Client: The target is the DNA-binding HxlR family transcriptional regulator from Actinoplanes campanulatus: MATDILRRVGEKWSVLLLAVLQHGPRSFNQLDRTVEGLSRRILTRTLRALEGDGLISRRPAGDRMEYALTDLGRSLLPLIVAIGEWAFEHAPQIEAARQRGGVR

The starting nanobody, numbered sequentially, is: QVQLQESGGGLVQPGGSLRLSCAASGTISGSNALGWYRQAPGKERELVASILFRGFTLYAESVEGRFTISRDNVKNTLYLQMNSLKPEDTAMYYCRDFITESWGQGTQVTVSS

Computed backbone of the complex, before any changes:
Amino acid sequence: MATDILRRVGEKWSVLLLAVLQHGPRSFNQLDRTVEGLSRRILTRTLRALEGDGLISRRPAGDRMEYALTDLGRSLLPLIVAIGEWAFEHAPQIEAARQRGGVR
Amino acid sequence: QVQLQESGGGLVQPGGSLRLSCAASGTISGSNALGWYRQAPGKERELVASILFRGFTLYAESVEGRFTISRDNVKNTLYLQMNSLKPEDTAMYYCRDFITESWGQGTQVTVSS
């Protein structure tokens, strides 16, 4: 369902892990070092969710397991980037609207 | 190799503001994941803010609404605007490139009356 994928894109740790994996496969320990300060429990849960959605896969690499983007995961990245670019480009307009409309 | 250098730290009174900068020397390999960490005396280093691509930001709960992370891709510079500073923000602040796993050497921020 599209709503479930949109929710995944809104999860901060999911997007960070996808961004890191864009640059190549990583083992669990490499990801743990890369996102220092993210607990291993949260890292495990996030990786399982991404794997369950088919966005990443686990595969053997020598004597260890690595995580890598799937073709599906790679196809999602340009959309995530476009959302970020839209937000960056229109931030002044959004801030101006917040000043005019004011009350939340 | 990417080298990261922070600047902009200093001593400030509570309620004050500082802007930290992190300049990269050498080639940045098109990193889409950058962040700021801090380490207070006697504490573990913690993630303060990160910026993914250009528009996805993550903030620690303790700084949300007060700190703003941004980047200038032309100048290859990462920023952290810190407003409404509190004594608990006192720490050494480090720039992080998640892709290259690079750290800066840190810049000290001290908030005291």

Consultant: All structures and binding effects here are computed predictions, not measurements.

Client: Would F56→L in the binder's CDR2 be expected to raise or lower binding?

Consultant: Neither, most likely, so the starting design remains the running best. Phenylalanine covers the target's V9, V15, I80, I83 and G84, while leucine keeps only G84. New hydrogen bonds from binder N32 to target A19 and H23 may compensate.

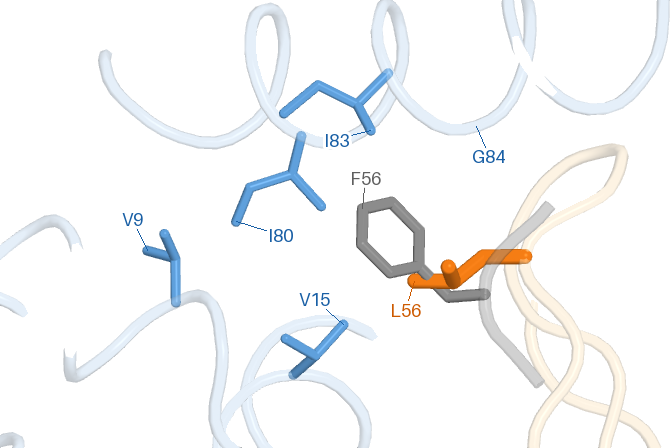
F56→L is shown near target V9, V15, I80, I83 and G84, with the old side chain gray, the new orange and the target blue. Each close-up shows one of several predicted models, with close polar atoms joined by dashes; the description keeps to bonds found in a majority of the models.

Client: Where does R54→Q, also in CDR2, land relative to the running best?

Consultant: Below it, by prediction. Arginine lies against target F88, and with the shorter, neutral glutamine the binder has no reliable placement. Arginine's flat, charged tip may suit that aromatic ring.

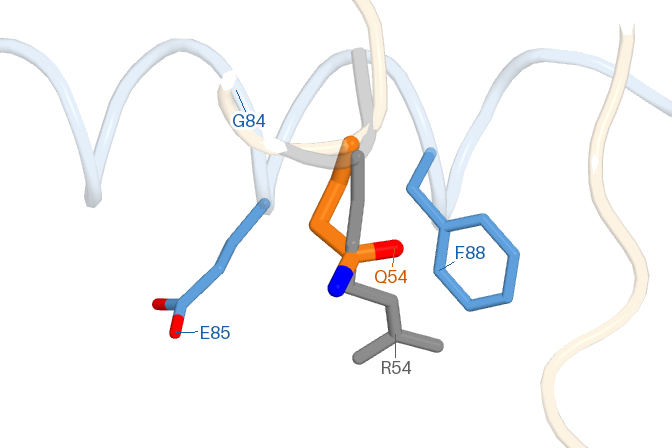
R54→Q is shown near target G84, E85 and F88.

Client: Could F98→M in CDR3 boost predicted binding?

Consultant: Yes, it is expected to, and this design becomes the running best. Phenylalanine touches target L16, T34 and V35, and methionine only T34. The backbone hydrogen bond to target E36 passes from binder Y37 to L47. A flexible side chain may let the neighboring framework settle better.

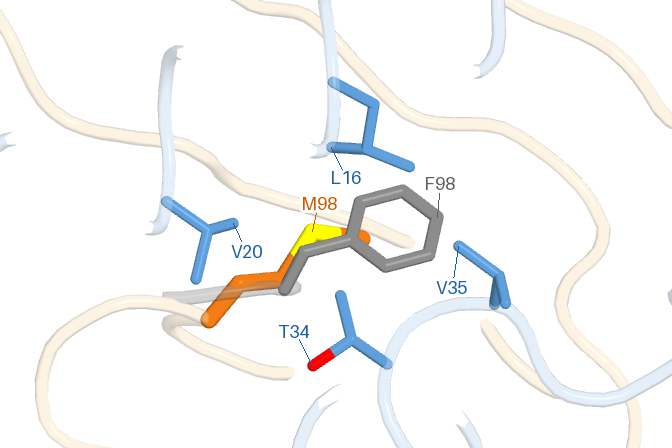
F98→M is shown near target L16, V20, T34 and V35.

Client: Is I99→F in CDR3 a gain, a loss or neutral?

Consultant: A predicted loss. The ring keeps isoleucine's contact with target H23 and its backbone hydrogen bond to R26, and adds packing against R26. Binder L58 loses target W13, but other contacts form, so the cause is unclear.

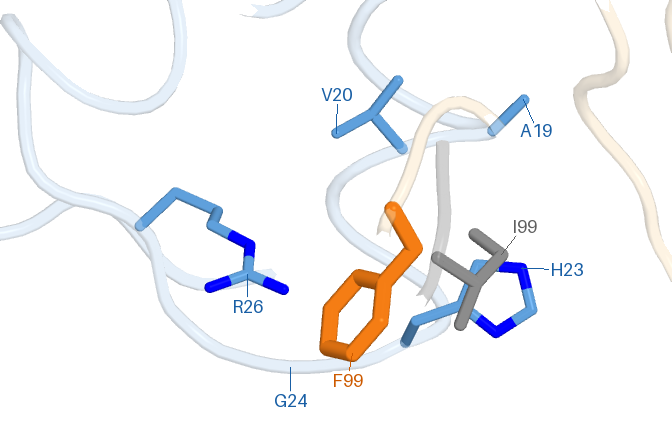
I99→F is shown near target V20, H23 and R26.

Client: Is R54→M harmful or helpful to the complex?

Consultant: Very harmful, in the prediction. Arginine's contact with target F88 gives way to an uncertain binding position. Since both glutamine and methionine fall short, neither polarity nor a long greasy chain seems to replace the positive charge.

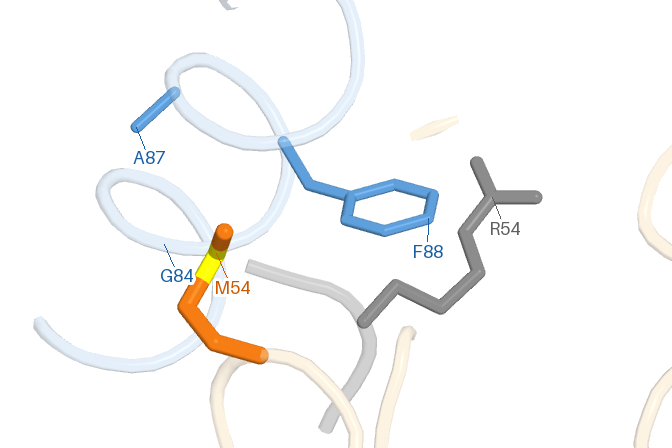
R54→M is shown near target G84, A87 and F88.

Client: Would E101→Q in CDR3 be expected to raise or lower binding?

Consultant: Lower it, most likely. Glutamate forms a salt bridge with target R26, whereas glutamine only grazes T34. Binder I99 also loses its backbone hydrogen bond to R26, which may account for some of the cost.

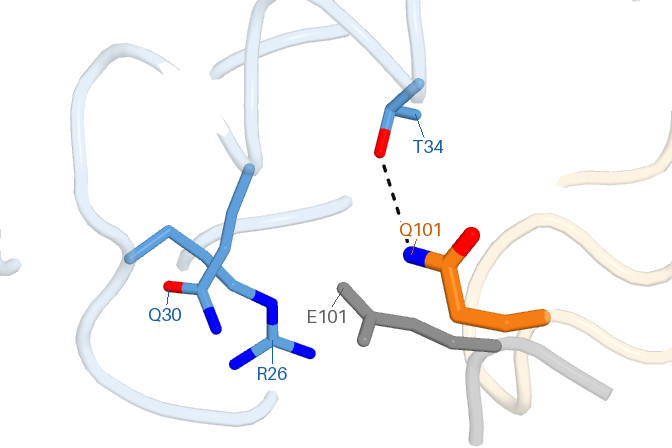
E101→Q is shown near target R26, Q30 and T34.

Client: Where does L52→P in CDR2 land?

Consultant: Above the running best in predicted binding, so it joins M98. Proline keeps leucine's contacts with target V15 and L16, and binder F56 now reaches target I83. Proline restricts the backbone and may hold the loop in a shape suited to this hydrophobic surface.

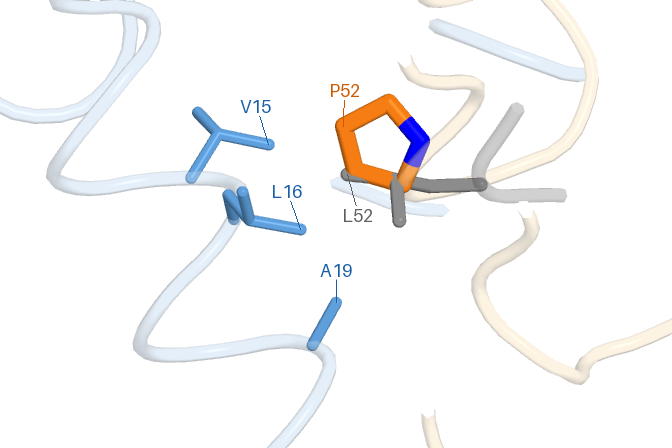
L52→P is shown near target V15, L16 and A19.

Client: Could L58→Y in CDR2 boost predicted binding?

Consultant: No, it is predicted to reduce binding sharply. Leucine nestles against target K12, W13 and L16. Tyrosine keeps the first two but loses L16, and binder L47 loses target V35. The ring may be too bulky for this spot.

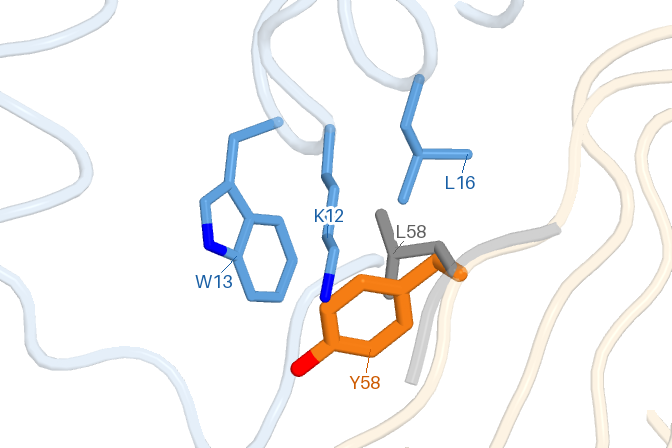
L58→Y is shown near target K12, W13 and L16.

Client: How would you label G55→Q in CDR2: gain, loss or neutral?

Consultant: Loss, by prediction. Glycine only brushes target G84, A87 and F88. Glutamine rests against G84, E85 and F88, but binder R54 loses its contacts with the last two. The added side chain seems to displace a more useful neighbor.

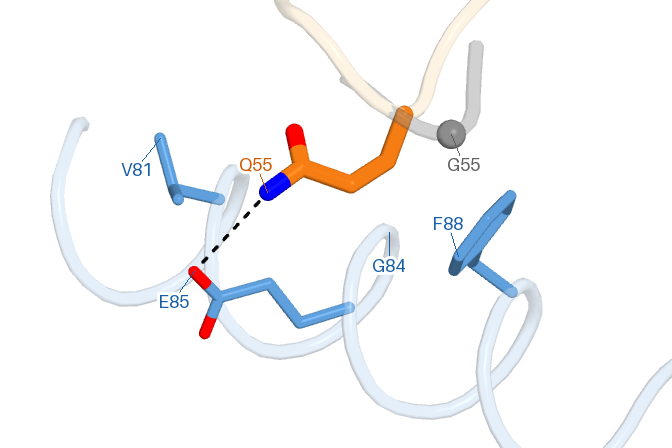
G55→Q is shown near target G84, E85 and F88.

Client: Is E101→G harmful or helpful?

Consultant: Neither; it is predicted to be roughly neutral and is not kept. In the running best, glutamate only skims target R26 and Q30, and glycine makes no lasting contact. The charge looks dispensable, so its removal alone hardly explains the glutamine result.

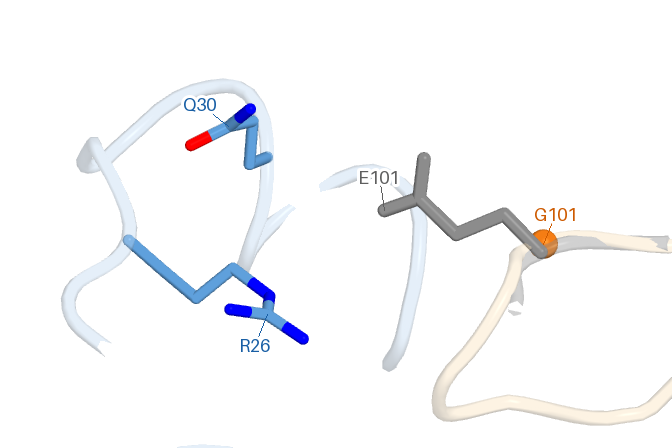
E101→G is shown near target R26 and Q30.

Client: Would M98→Y be expected to raise or lower binding?

Consultant: Lower it greatly, most likely. Tyrosine adds target L16 and V35 to methionine's T34 contact, but the binder shifts. Its Y37 loses target T34, and its L47 loses V35. Methionine outdoes both aromatics here, suggesting that a rigid ring crowds the framework.

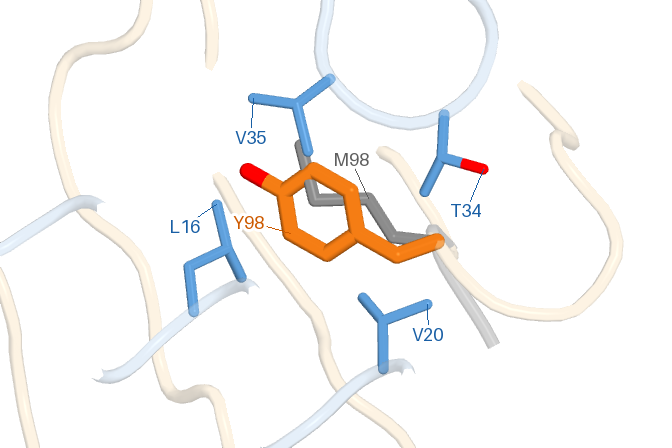
M98→Y is shown near target L16, T34 and V35.

Client: Where does R96→P in CDR3 land?

Consultant: Far below the running best, as modeled. Arginine donates a hydrogen bond to the backbone of target R33. Proline cannot, and it may also distort the base of the loop. No dependable arrangement of the complex emerges.

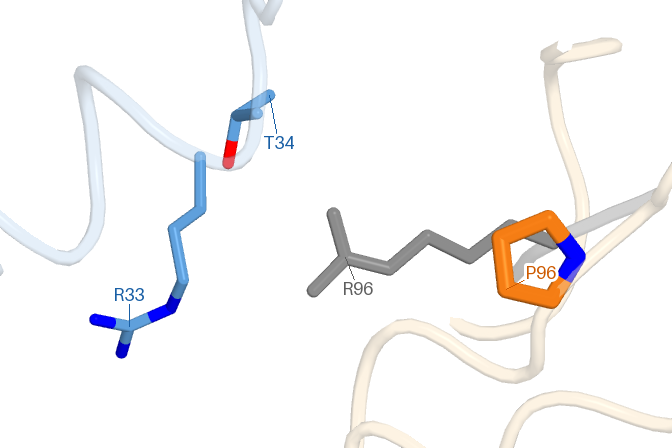
R96→P is shown near target R33 and T34, with the variant overlaid on the earlier design's pose.

Client: Could F56→N boost predicted binding?

Consultant: No, it is expected to weaken binding severely. Phenylalanine covers target V15, I80, I83 and G84, while asparagine leaves the binder's position uncertain. Leucine is tolerated in the starting design, so this patch probably needs hydrophobicity more than a ring.

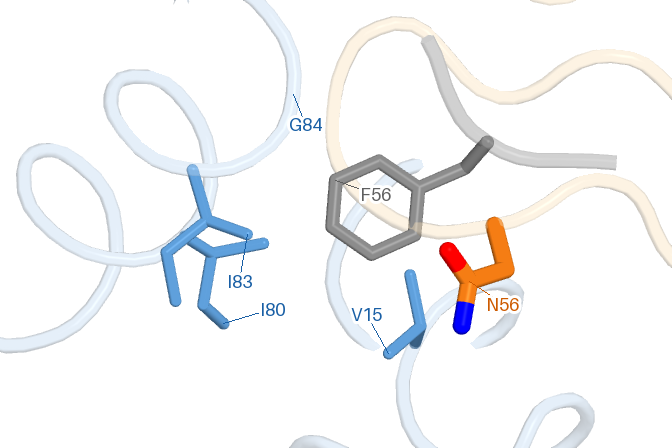
F56→N is shown near target V15, I80, I83 and G84, with the variant overlaid on the earlier design's pose.

Client: Is A33→I in CDR1 a gain, a loss or neutral?

Consultant: A predicted gain, carried forward with P52 and M98. Alanine scarcely reaches target L16, whereas isoleucine sits against A19 and V20. The backbone of binder S31 also gains a hydrogen bond to target H23. The larger side chain probably fills spare room along the helix.

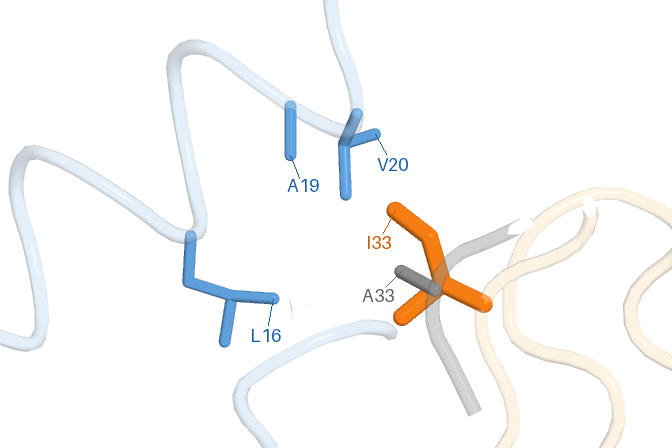
A33→I is shown near target L16, A19 and V20.

Client: Is R96→Y harmful or helpful?

Consultant: Strongly harmful, by prediction. Arginine bonds to the backbone of target R33, and tyrosine, like proline, yields no trustworthy placement. That points to a need for arginine's reach and hydrogen bond donors, beyond any backbone strain from proline.

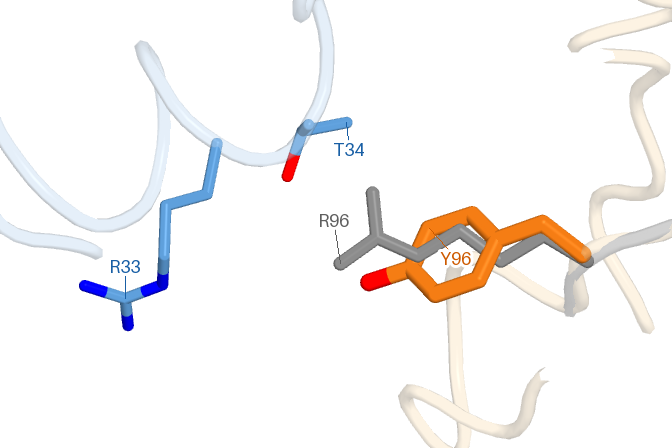
R96→Y is shown near target R33 and T34, with the variant overlaid on the earlier design's pose.

Client: Would F53→R in CDR2 be expected to raise or lower binding?

Consultant: Lower it a great deal, most likely. Phenylalanine sits among target V15, A19, I80 and V81, while arginine finds no stable partner. Binder P52, R54 and M98 lose contacts too. Burying a charge in this hydrophobic patch is probably too costly.

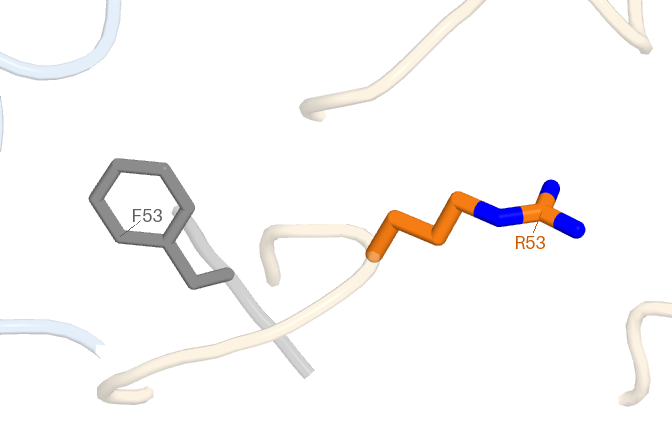
F53→R is shown with the old binder overlaid on the new pose and no target residue close enough to draw.

Client: Where does L58→G land?

Consultant: Below the running best, by prediction. Leucine's packing against target K12, W13 and L16 shrinks to a faint touch on K12. New contacts, including a salt bridge from binder E64 to target K12, apparently do not compensate. With tyrosine also worse, a medium hydrophobic side chain seems to fit best.

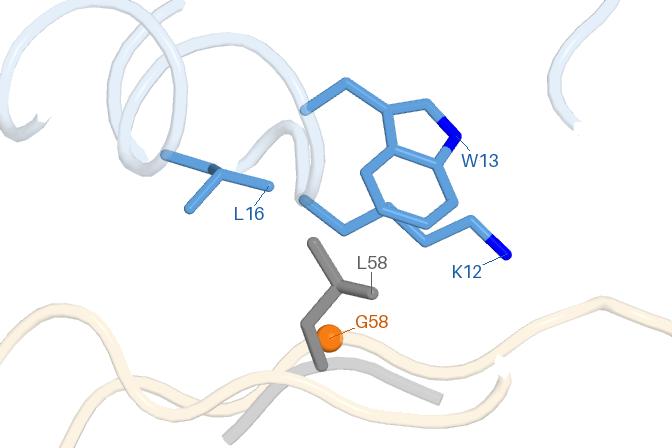
L58→G is shown near target K12, W13 and L16.

Client: Which design is best overall?

Consultant: The one with A33→I + L52→P + F98→M. It is predicted to bind far better than the start, with a confidently modeled interface: QVQLQESGGGLVQPGGSLRLSCAASGTISGSNILGWYRQAPGKERELVASIPFRGFTLYAESVEGRFTISRDNVKNTLYLQMNSLKPEDTAMYYCRDMITESWGQGTQVTVSS

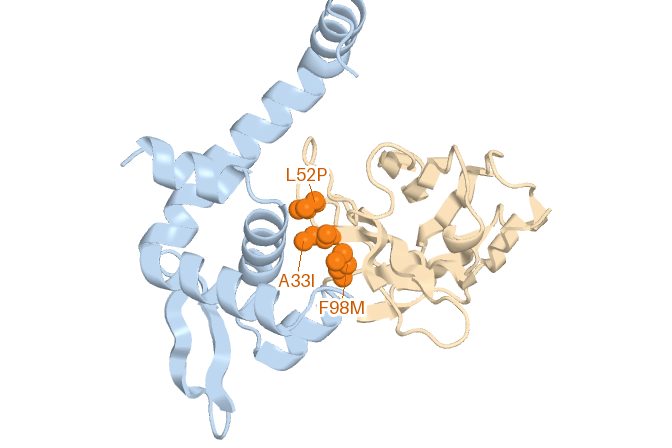
The final complex is shown with the target pale blue, the binder pale orange and the changed side chains as orange spheres.

Client: What does this target want from a binder?

Consultant: The predictions favor hydrophobic coverage of its helices. On the binder, that means I33 against target A19 and V20, P52 against V15 and L16, F53 and a nonpolar residue at 56 across V15 and the I80 helix, and L58 against K12, W13 and L16.

They also favor two binder arginines: R54, which meets target F88 and forms a salt bridge with E85 in the final model, and R96, which bonds to the backbone of target R33. Flexible M98 suits target L16 and T34, and I99 suits H23 and R26. Framework Y37, R45 and L47 surround target E36, though no swap tests them.

The predictions argue against replacing either arginine, putting charge at binder position 53 or a polar group at 56, and adding aromatic bulk at 58, 98 or 99. They prefer leucine to glycine at 58, and glycine to glutamine at 55 and 101. Extra contacts at one position seem to be worth little when they cost the neighbors theirs.